# Editing a minibinder against RimM

This site on RimM, a 16S rRNA processing protein from Bacillota, mixes oily and charged chemistry. Its helices set leucines and isoleucines among acidic and basic side chains, beside a glutamine-rich strand. A binder has to cover the hydrophobic surface without cutting polar groups off from water and leaving them unpaired.

Target sequence: MDQITLRIPVTVKSKVTQELKDKILNETAQILTDIDREMQNLEFQAKRMMAEQAKLDAQGLISLRAQVEEQKQRLANAKEKATSDHAQAEQLEIGSEISQGQLEQTVTVKVGDDLNKLMGMEILLEDGKIITFRQ

Starting minibinder, 87 residues: MKIKSSSAFGPFAFIFAYMELKKIAVSIAERFIRENNVSPDDEEEIISTAIRLVRQYIDPEDENYEQLLLNLTLRLRRLLRELRAAR

Predicted starting complex, target first:
Amino acid sequence: MDQITLRIPVTVKSKVTQELKDKILNETAQILTDIDREMQNLEFQAKRMMAEQAKLDAQGLISLRAQVEEQKQRLANAKEKATSDHAQAEQLEIGSEISQGQLEQTVTVKVGDDLNKLMGMEILLEDGKIITFRQ
Amino acid sequence: MKIKSSSAFGPFAFIFAYMELKKIAVSIAERFIRENNVSPDDEEEIISTAIRLVRQYIDPEDENYEQLLLNLTLRLRRLLRELRAAR
């Protein structure tokens, strides 16, 4: 065997524009508002359901509590991430670059190829459009 | 349908995953509207509900959103039934 096919990561970056900065700030702010509303609703509904379930079945109450705690943790995690993204977005400089995600490309490599030259491929976006490729 | 988690990519990983998932959810809601002949009066409620469900159930640690998207479709069907019953 003298060659193998690999999937190599491609980093997707975005050039920060005022439009992108504003979008991140607005979307994180909206998520935080919605999470606060959902947390209050979850606590209100959970108290009601637990009181009713306690009259019926103790085993069902244990299961209900576990489900509520799982949802609370999910909301708390999302709140933490959105809060961090919002705070960091306030400090973004126009023209800087931020990582947006990762794609993969397929490459065939042979004995003797320099694998380090295949790593580090980047796609740069500006407002959703590819403006350059870098390697 | 999978959306790559970018937890390994540092800051903004969550918000970028969310924005991509939101676009998918809106597309699903728009298709749902067309396929079910949803009244123009109900279209905004269908789309806003899809977005709210993404916000409510997104999990930064979950790279597979299949269950979220399945629940989205089921919830939109329930909402449509309720909207039609109220008319």
């Amino acid at each position: 065997m003298d060659q193998i096919t690999l999937r190599i990561p491609v980093t997707v970056k975005s050039k920060v524009t005022q439009e992108l900065k504003d979008k991140i700030l607005n979307e994180t702010a909206q998520i935080l508002t919605d999470i606060d509303r959902e947390m209050q609703n979850l606590e209100f509904q959970a108290k009601r359901m637990m009181a009713e379930q306690a009259k019926l079945d103790a085993q069902g109450l244990i299961s209900l509590r576990a489900q509520v705690e799982e949802q609370k943790q999910r909301l708390a995690n999302a709140k933490e991430k959105a809060t961090s993204d919002h705070a960091q977005a306030e400090q973004l400089e126009i023209g800087s670059e931020i990582s947006q995600g990762q794609l993969e490309q397929t490459v065939t490599v042979k004995v003797g190829d320099d694998l380090n030259k295949l790593m580090g491929m980047e796609i740069l976006l500006e407002d959703g459009k590819i403006i350059t490729f870098r390697q | 349908m999978k959306i790559k988690s970018s937890s390994a990519f540092g800051p903004f990983a969550f918000i970028f995953a969310y924005m991509e998932l939101k676009k998918i959810a809106v597309s699903i809601a728009e298709r749902f509207i067309r396929e079910n002949n949803v009244s123009p009066d109900d279209e905004e409620e269908i789309i806003s509900t899809a977005i709210r469900l993404v916000r409510q159930y997104i999990d930064p640690e979950d790279e597979n959103y299949e269950q979220l998207l399945l629940n989205l479709t089921l919830r939109l069907r329930r909402l449509l039934r309720e909207l039609r019953a109220a008319r």

All structures and effects on binding here are computed, not measured, and reflect how a prediction model judges the interface.

At the start, the binder's first helix and the loop before it lie against the target. Binder Arg55 and Gln56, in the second helix, reach target Asp34 and Glu38. Each mutant is compared with its parent, the best design so far.

## p.Lys22His

For the p.Lys22His mutant, the predicted strength of binding shrinks. Binder Lys22, in the first helix, forms a salt bridge with target Glu27, whereas histidine finds no lasting partner. Shorter and mostly neutral, it probably cannot replace that charge pair. The parent is kept.

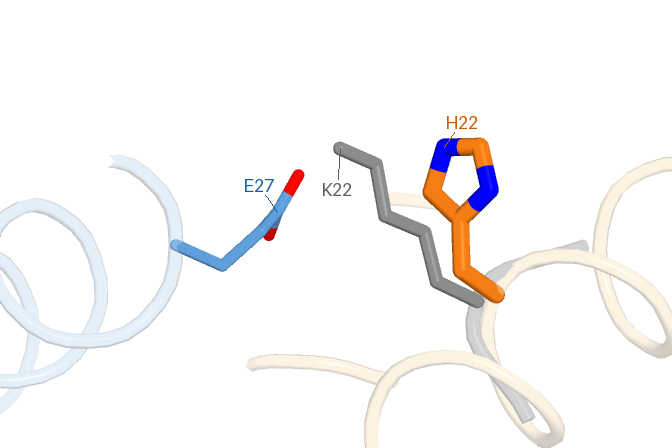
The p.Lys22His edit beside target Glu27, with the old side chain gray, the new one orange and the target residue blue. The close-ups each come from a single predicted structure, whose polar contacts are dashed; the text goes by what most predictions agree on, which may be fewer bonds.

## p.Ile15Gly

With p.Ile15Gly in place, modelled binding is far weaker than for the parent. Binder Ile15, in the first helix, rests against target Glu27, Thr28 and Asp85, and its backbone hydrogen-bonds to Asp85. The mutant cannot be placed reliably on the target. Glycine removes the packing side chain and may also loosen the helix, so Ile15 stays.

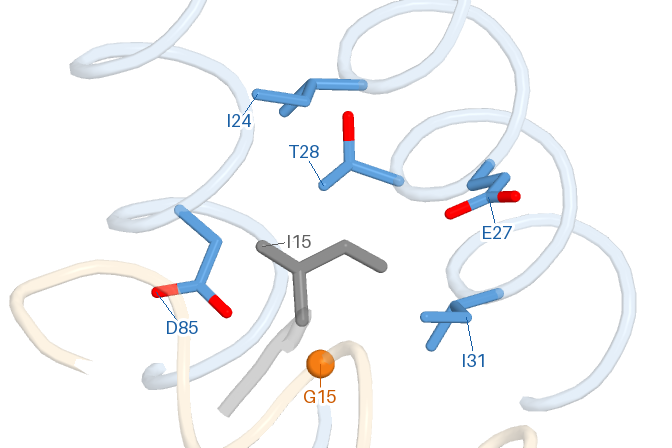
The p.Ile15Gly edit among target Ile24, Glu27, Thr28, Ile31 and Asp85.

## p.Phe9His

After p.Phe9His, predicted binding holds steady. Binder loop residue Phe9 leans on target Gln102. Histidine gives up this contact, while binder Arg55 gains a salt bridge to target Glu38. The ring's contact seems either minor or easily offset, and the edit is not adopted.

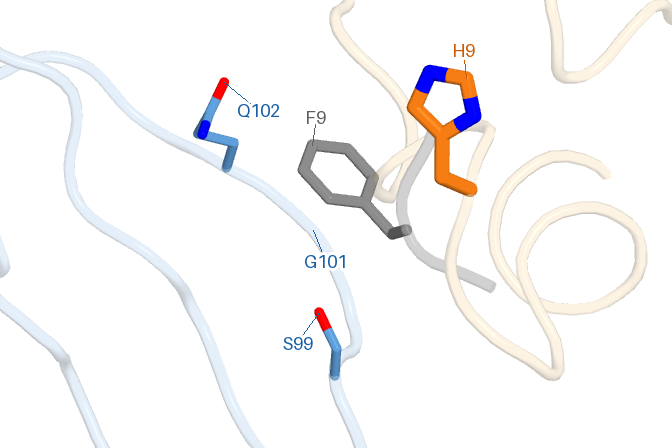
The p.Phe9His edit near target Ser99, Gly101 and Gln102.

## p.Phe12Arg, p.Phe14Leu and p.Phe16Tyr

For the mutant combining p.Phe12Arg, p.Phe14Leu and p.Phe16Tyr, computed binding strength falls sharply. Binder Phe12, in the loop, nestles among target Ile24, Asp85, Gln88, Ala89, Leu92 and Ile98. In the first helix, Phe14 covers target Ala78, Lys81 and Ala82, and Phe16 meets target Leu20, Ile98 and Gln100.

No trustworthy complex emerges, and the parent stands. Burying a charge or hydroxyl in these largely oily surroundings is plausibly costly, but no single edit can be blamed.

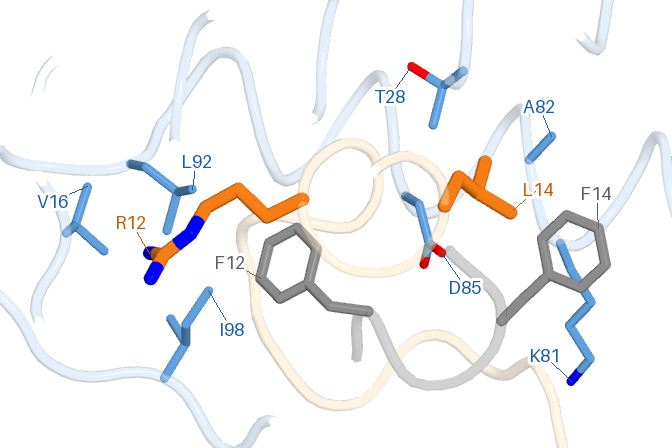
The p.Phe12Arg and p.Phe14Leu edits laid onto the parent's pose, with target residues including Lys81, Asp85, Leu92 and Ile98.

## p.Ile58Tyr

With p.Ile58Tyr in place, expected binding is about the same as for the parent. Binder loop residue Ile58 only grazes target Arg74 and Ala78. Tyrosine reaches target Ile31, Lys81 and Ala82 and hydrogen-bonds to Asp85. However, binder Phe14 loses target Ala78 and Ala82, and Phe12 stops packing against target Asp85. The new ring may simply trade contacts with existing ones, and it is not kept.

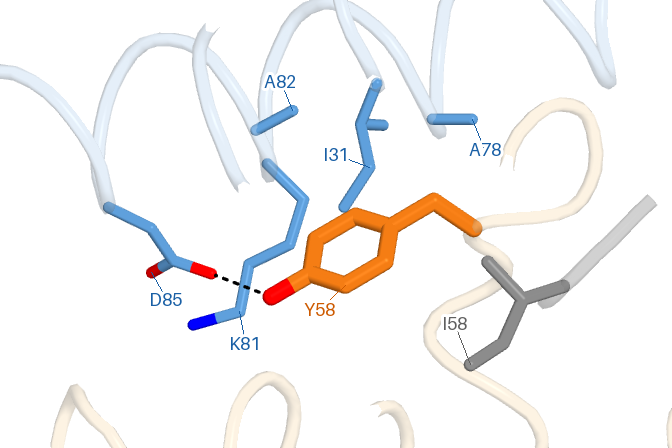
The p.Ile58Tyr edit in the mutant's pose, with target Ile31, Ala78, Lys81, Ala82 and Asp85.

## p.Tyr18Phe

The p.Tyr18Phe edit leaves predicted binding level with the parent's. Either ring at this first-helix position lies against target Ile31, suggesting that the hydroxyl contributes little. The parent keeps its tyrosine.

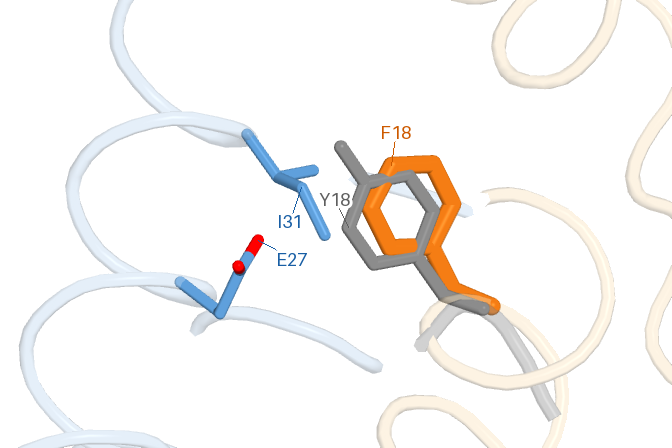
The p.Tyr18Phe edit beside target Glu27 and Ile31.

## p.Lys4Ser, p.Ala8Glu and p.Glu30Leu

For the mutant carrying p.Lys4Ser, p.Ala8Glu and p.Glu30Leu, the predicted strength of binding grows. Binder positions 4 and 8 lie in the opening loop and position 30 in the first helix, and none holds a stable target contact before or after.

Elsewhere, binder Met1 now touches target Leu103, and binder Lys2 forms a backbone-to-backbone hydrogen bond with target Gln102. The benefit may therefore be indirect, though it cannot be assigned to one edit. This mutant becomes the parent.

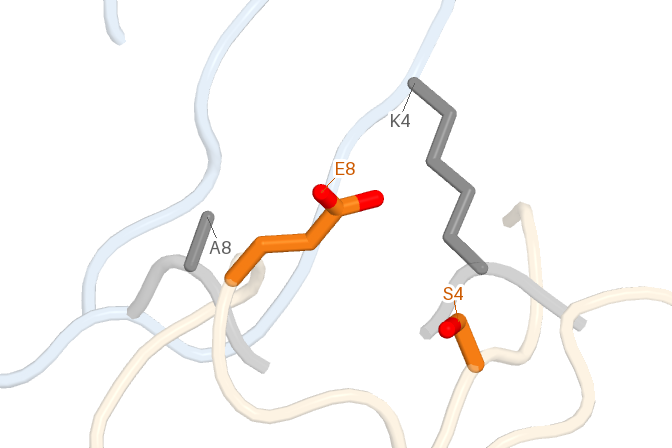
The p.Lys4Ser and p.Ala8Glu edits, with no target residue near enough to draw.

## p.Phe9Leu, p.Ile15Asn and p.Pro60Gln

With p.Phe9Leu, p.Ile15Asn and p.Pro60Gln in place, modelled binding is far weaker. In the parent, Phe9 skims the target strand, Ile15 sits against target Glu27, Thr28 and Asp85, and loop residue Pro60 meets target Asn77 and Lys81. The mutant has no dependable placement and is dropped. Losing Ile15 is a plausible cause, given the glycine result, but the other edits may contribute.

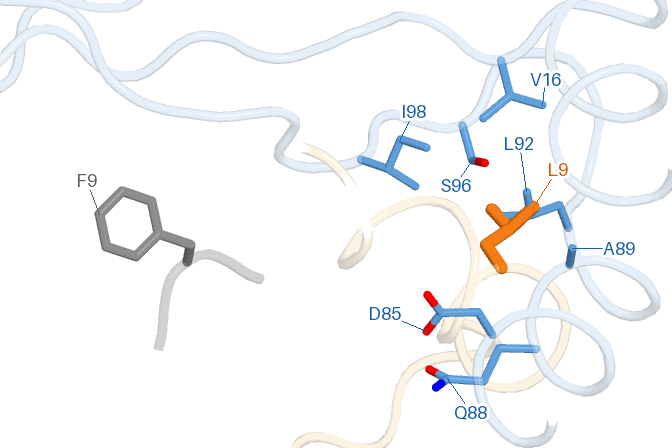
The p.Phe9Leu edit laid onto the parent's pose, with target residues including Gln88, Leu92 and Ile98.

## p.Phe9Gly

After p.Phe9Gly, computed binding holds steady. Glycine gives up the ring's light touch on target Ser99, Gly101 and Gln102. Among other changes, binder Glu61 gains a salt bridge to target Lys81. As with histidine, the phenyl ring appears dispensable in this pose. The parent is unchanged.

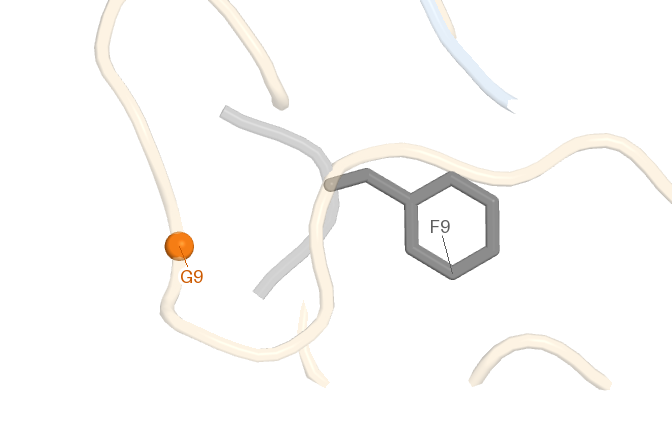
The p.Phe9Gly edit, with no target residue within drawing range.

## p.Pro11Ala, p.Phe14Gln and p.Met19Gln

For the p.Pro11Ala, p.Phe14Gln and p.Met19Gln mutant, predicted binding strength drops steeply. Binder loop residue Pro11 only brushes target Asp85 and Gln88. Binder Phe14 covers target Ile31, Ala78, Lys81 and Ala82, while Met19 lies along target Lys23 and Glu27. Polar amides may replace that packing poorly, although the edits are not separated and the mutant's placement is uncertain. None is kept.

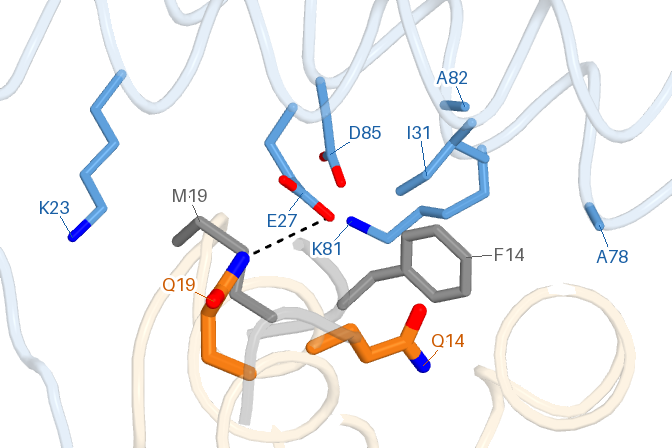
The p.Phe14Gln and p.Met19Gln edits, with target residues including Lys23, Glu27, Ile31 and Lys81.

## p.Met1Leu, p.Ser4Lys and p.Ala13Gly

With p.Met1Leu, p.Ser4Lys and p.Ala13Gly in place, expected binding is much like the parent's. Leucine preserves the binder's terminal contact with target Leu103, and the backbone bond to target Gln102 passes from binder Lys2 to Lys4. First-helix position 13 has no regular target partner either way. The opening loop seems adaptable, and the parent is retained.

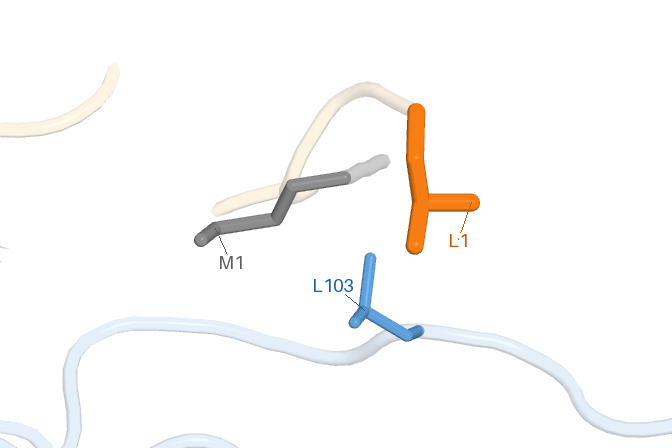
The p.Met1Leu edit beside target Leu103.

## p.Met1His

The p.Met1His edit leaves modelled binding about level. Histidine lets go of target Leu103, and the bond from binder Lys2 to target Gln102 also disappears. This casts doubt on those contacts as the source of the earlier gain. Met1 stays.

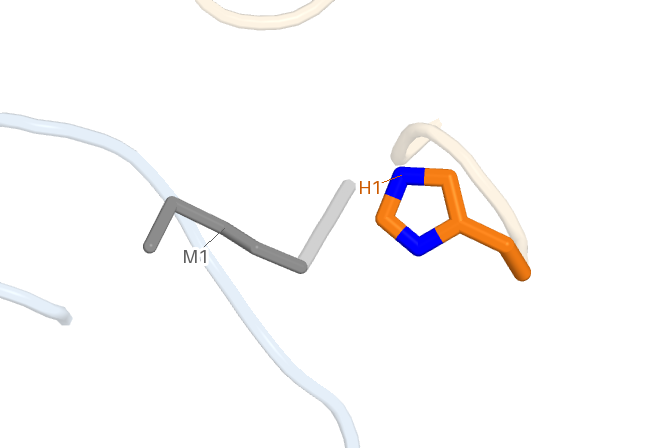
The p.Met1His edit, with no target residue close enough to show.

## p.Phe14Glu

For the p.Phe14Glu mutant, the computed strength of binding shrinks. Glutamate forms a salt bridge with target Lys81 but abandons the ring's packing against target Ile31, Ala78 and Ala82. The charge pair apparently does not repay the lost hydrophobic cover, so Phe14 remains.

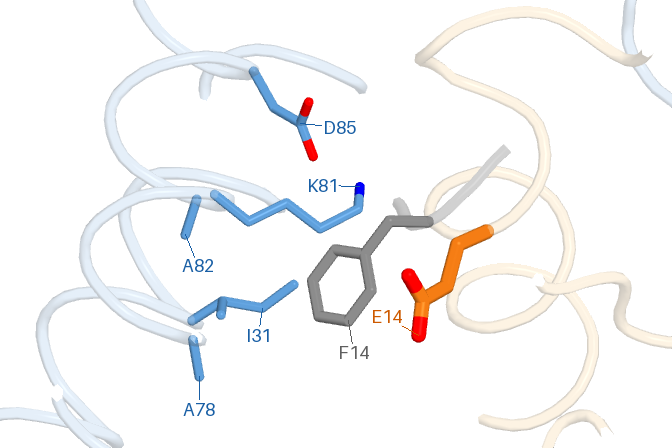
The p.Phe14Glu edit among target Ile31, Ala78, Lys81, Ala82 and Asp85.

## p.Met19Lys

With p.Met19Lys in place, predicted binding is far weaker than for the parent. Binder Met19 lies against target Lys23 and Glu27, and the mutant yields no reliable complex. Although lysine could in principle pair with Glu27, it would also bring positive charge near Lys23. Methionine probably suits the hydrocarbon stems of both, and it is kept.

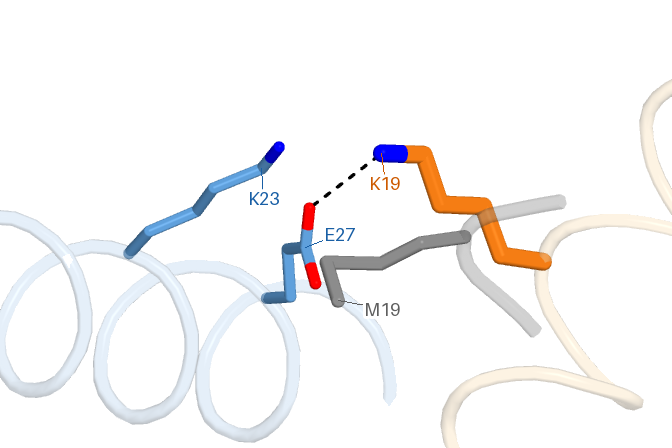
The p.Met19Lys edit beside target Lys23 and Glu27.

## p.Gln56Glu

After p.Gln56Glu, predicted binding improves greatly over the parent. Binder Gln56, in the second helix, hydrogen-bonds to target Glu38 and has a backbone hydrogen bond with target Gln71. Glutamate holds no persistent contact, and the binder shifts.

Binder Ile15 now reaches target Ile24, Phe16 meets target Leu20, and Phe9 gains a backbone hydrogen bond with target Ser99, while the Met1 and Lys2 contacts vanish. Repulsion from target Glu38 may steer the binder toward a better-packed arrangement, though the contacts do not establish this. The mutant becomes the parent.

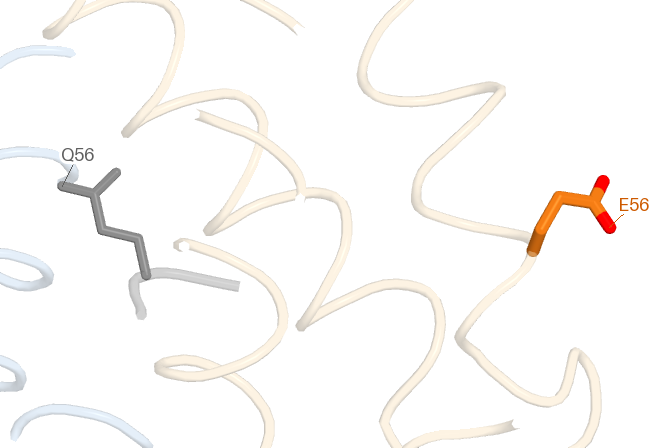
The p.Gln56Glu edit with the old binder laid onto the new pose and no target residue near enough to draw.

## p.Asn71Thr

For the p.Asn71Thr mutant, modelled binding strength falls sharply. Binder Asn71, in the third helix, only skims target Ile31 and Ala78, and threonine has no stable contact. The binder shifts, parting its Phe16 from target Leu20 and its Gln67 from target Ala78. The faint original contacts do not explain so large a loss, though a branched threonine might disturb the helix. The edit is dropped.

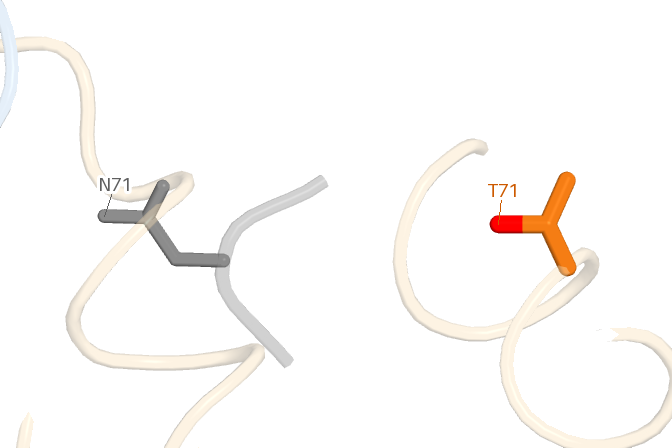
The p.Asn71Thr edit, with no target residue close enough to show.

## The resulting design

The best design overall carries p.Lys4Ser, p.Ala8Glu, p.Glu30Leu and p.Gln56Glu. It is predicted to bind far better than the starting design, with a confidently modelled interface.

Final sequence: MKISSSSEFGPFAFIFAYMELKKIAVSIALRFIRENNVSPDDEEEIISTAIRLVREYIDPEDENYEQLLLNLTLRLRRLLRELRAAR

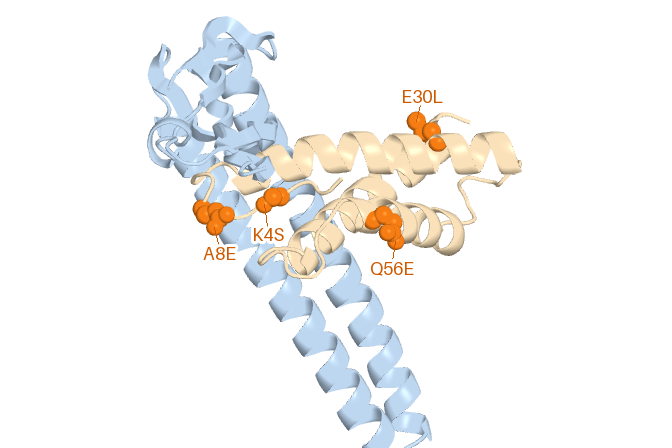
The whole final complex, with the target pale blue, the binder pale orange and side chains that differ from the start as orange spheres.

## What this target wants from a binder

The predictions favor a hydrophobic core of contacts. Binder Phe12 sits by target Leu92 and Ile98, Phe14 against target Lys81, Ile15 by target Ile24 and Thr28, Phe16 by target Leu20, and Met19 along target Lys23 and Glu27. Single edits support nonpolar bulk at binder positions 14, 15 and 19, while positions 12 and 16 are tested only in combination. Before the pose shifts, position 18 accepts tyrosine or phenylalanine, and positions 1 and 9 tolerate change.

Around this core, the predictions favor complementary charge, notably binder Lys22 opposite target Glu27. In the final pose, the third helix pairs binder Arg75 with target Asp34 and binder Arg77 with target Glu38. It also sets binder Leu70 against target Leu75 and binder Leu74 against target Ile35, although no edit tests these positions. Glutamate at binder position 56 and asparagine at 71 are favored despite little direct contact, perhaps because they influence the pose.

The predictions argue against stripping the side chain from binder position 15, placing charge at 14 or 19 even when an opposite charge lies nearby, and giving up the salt bridge at 22.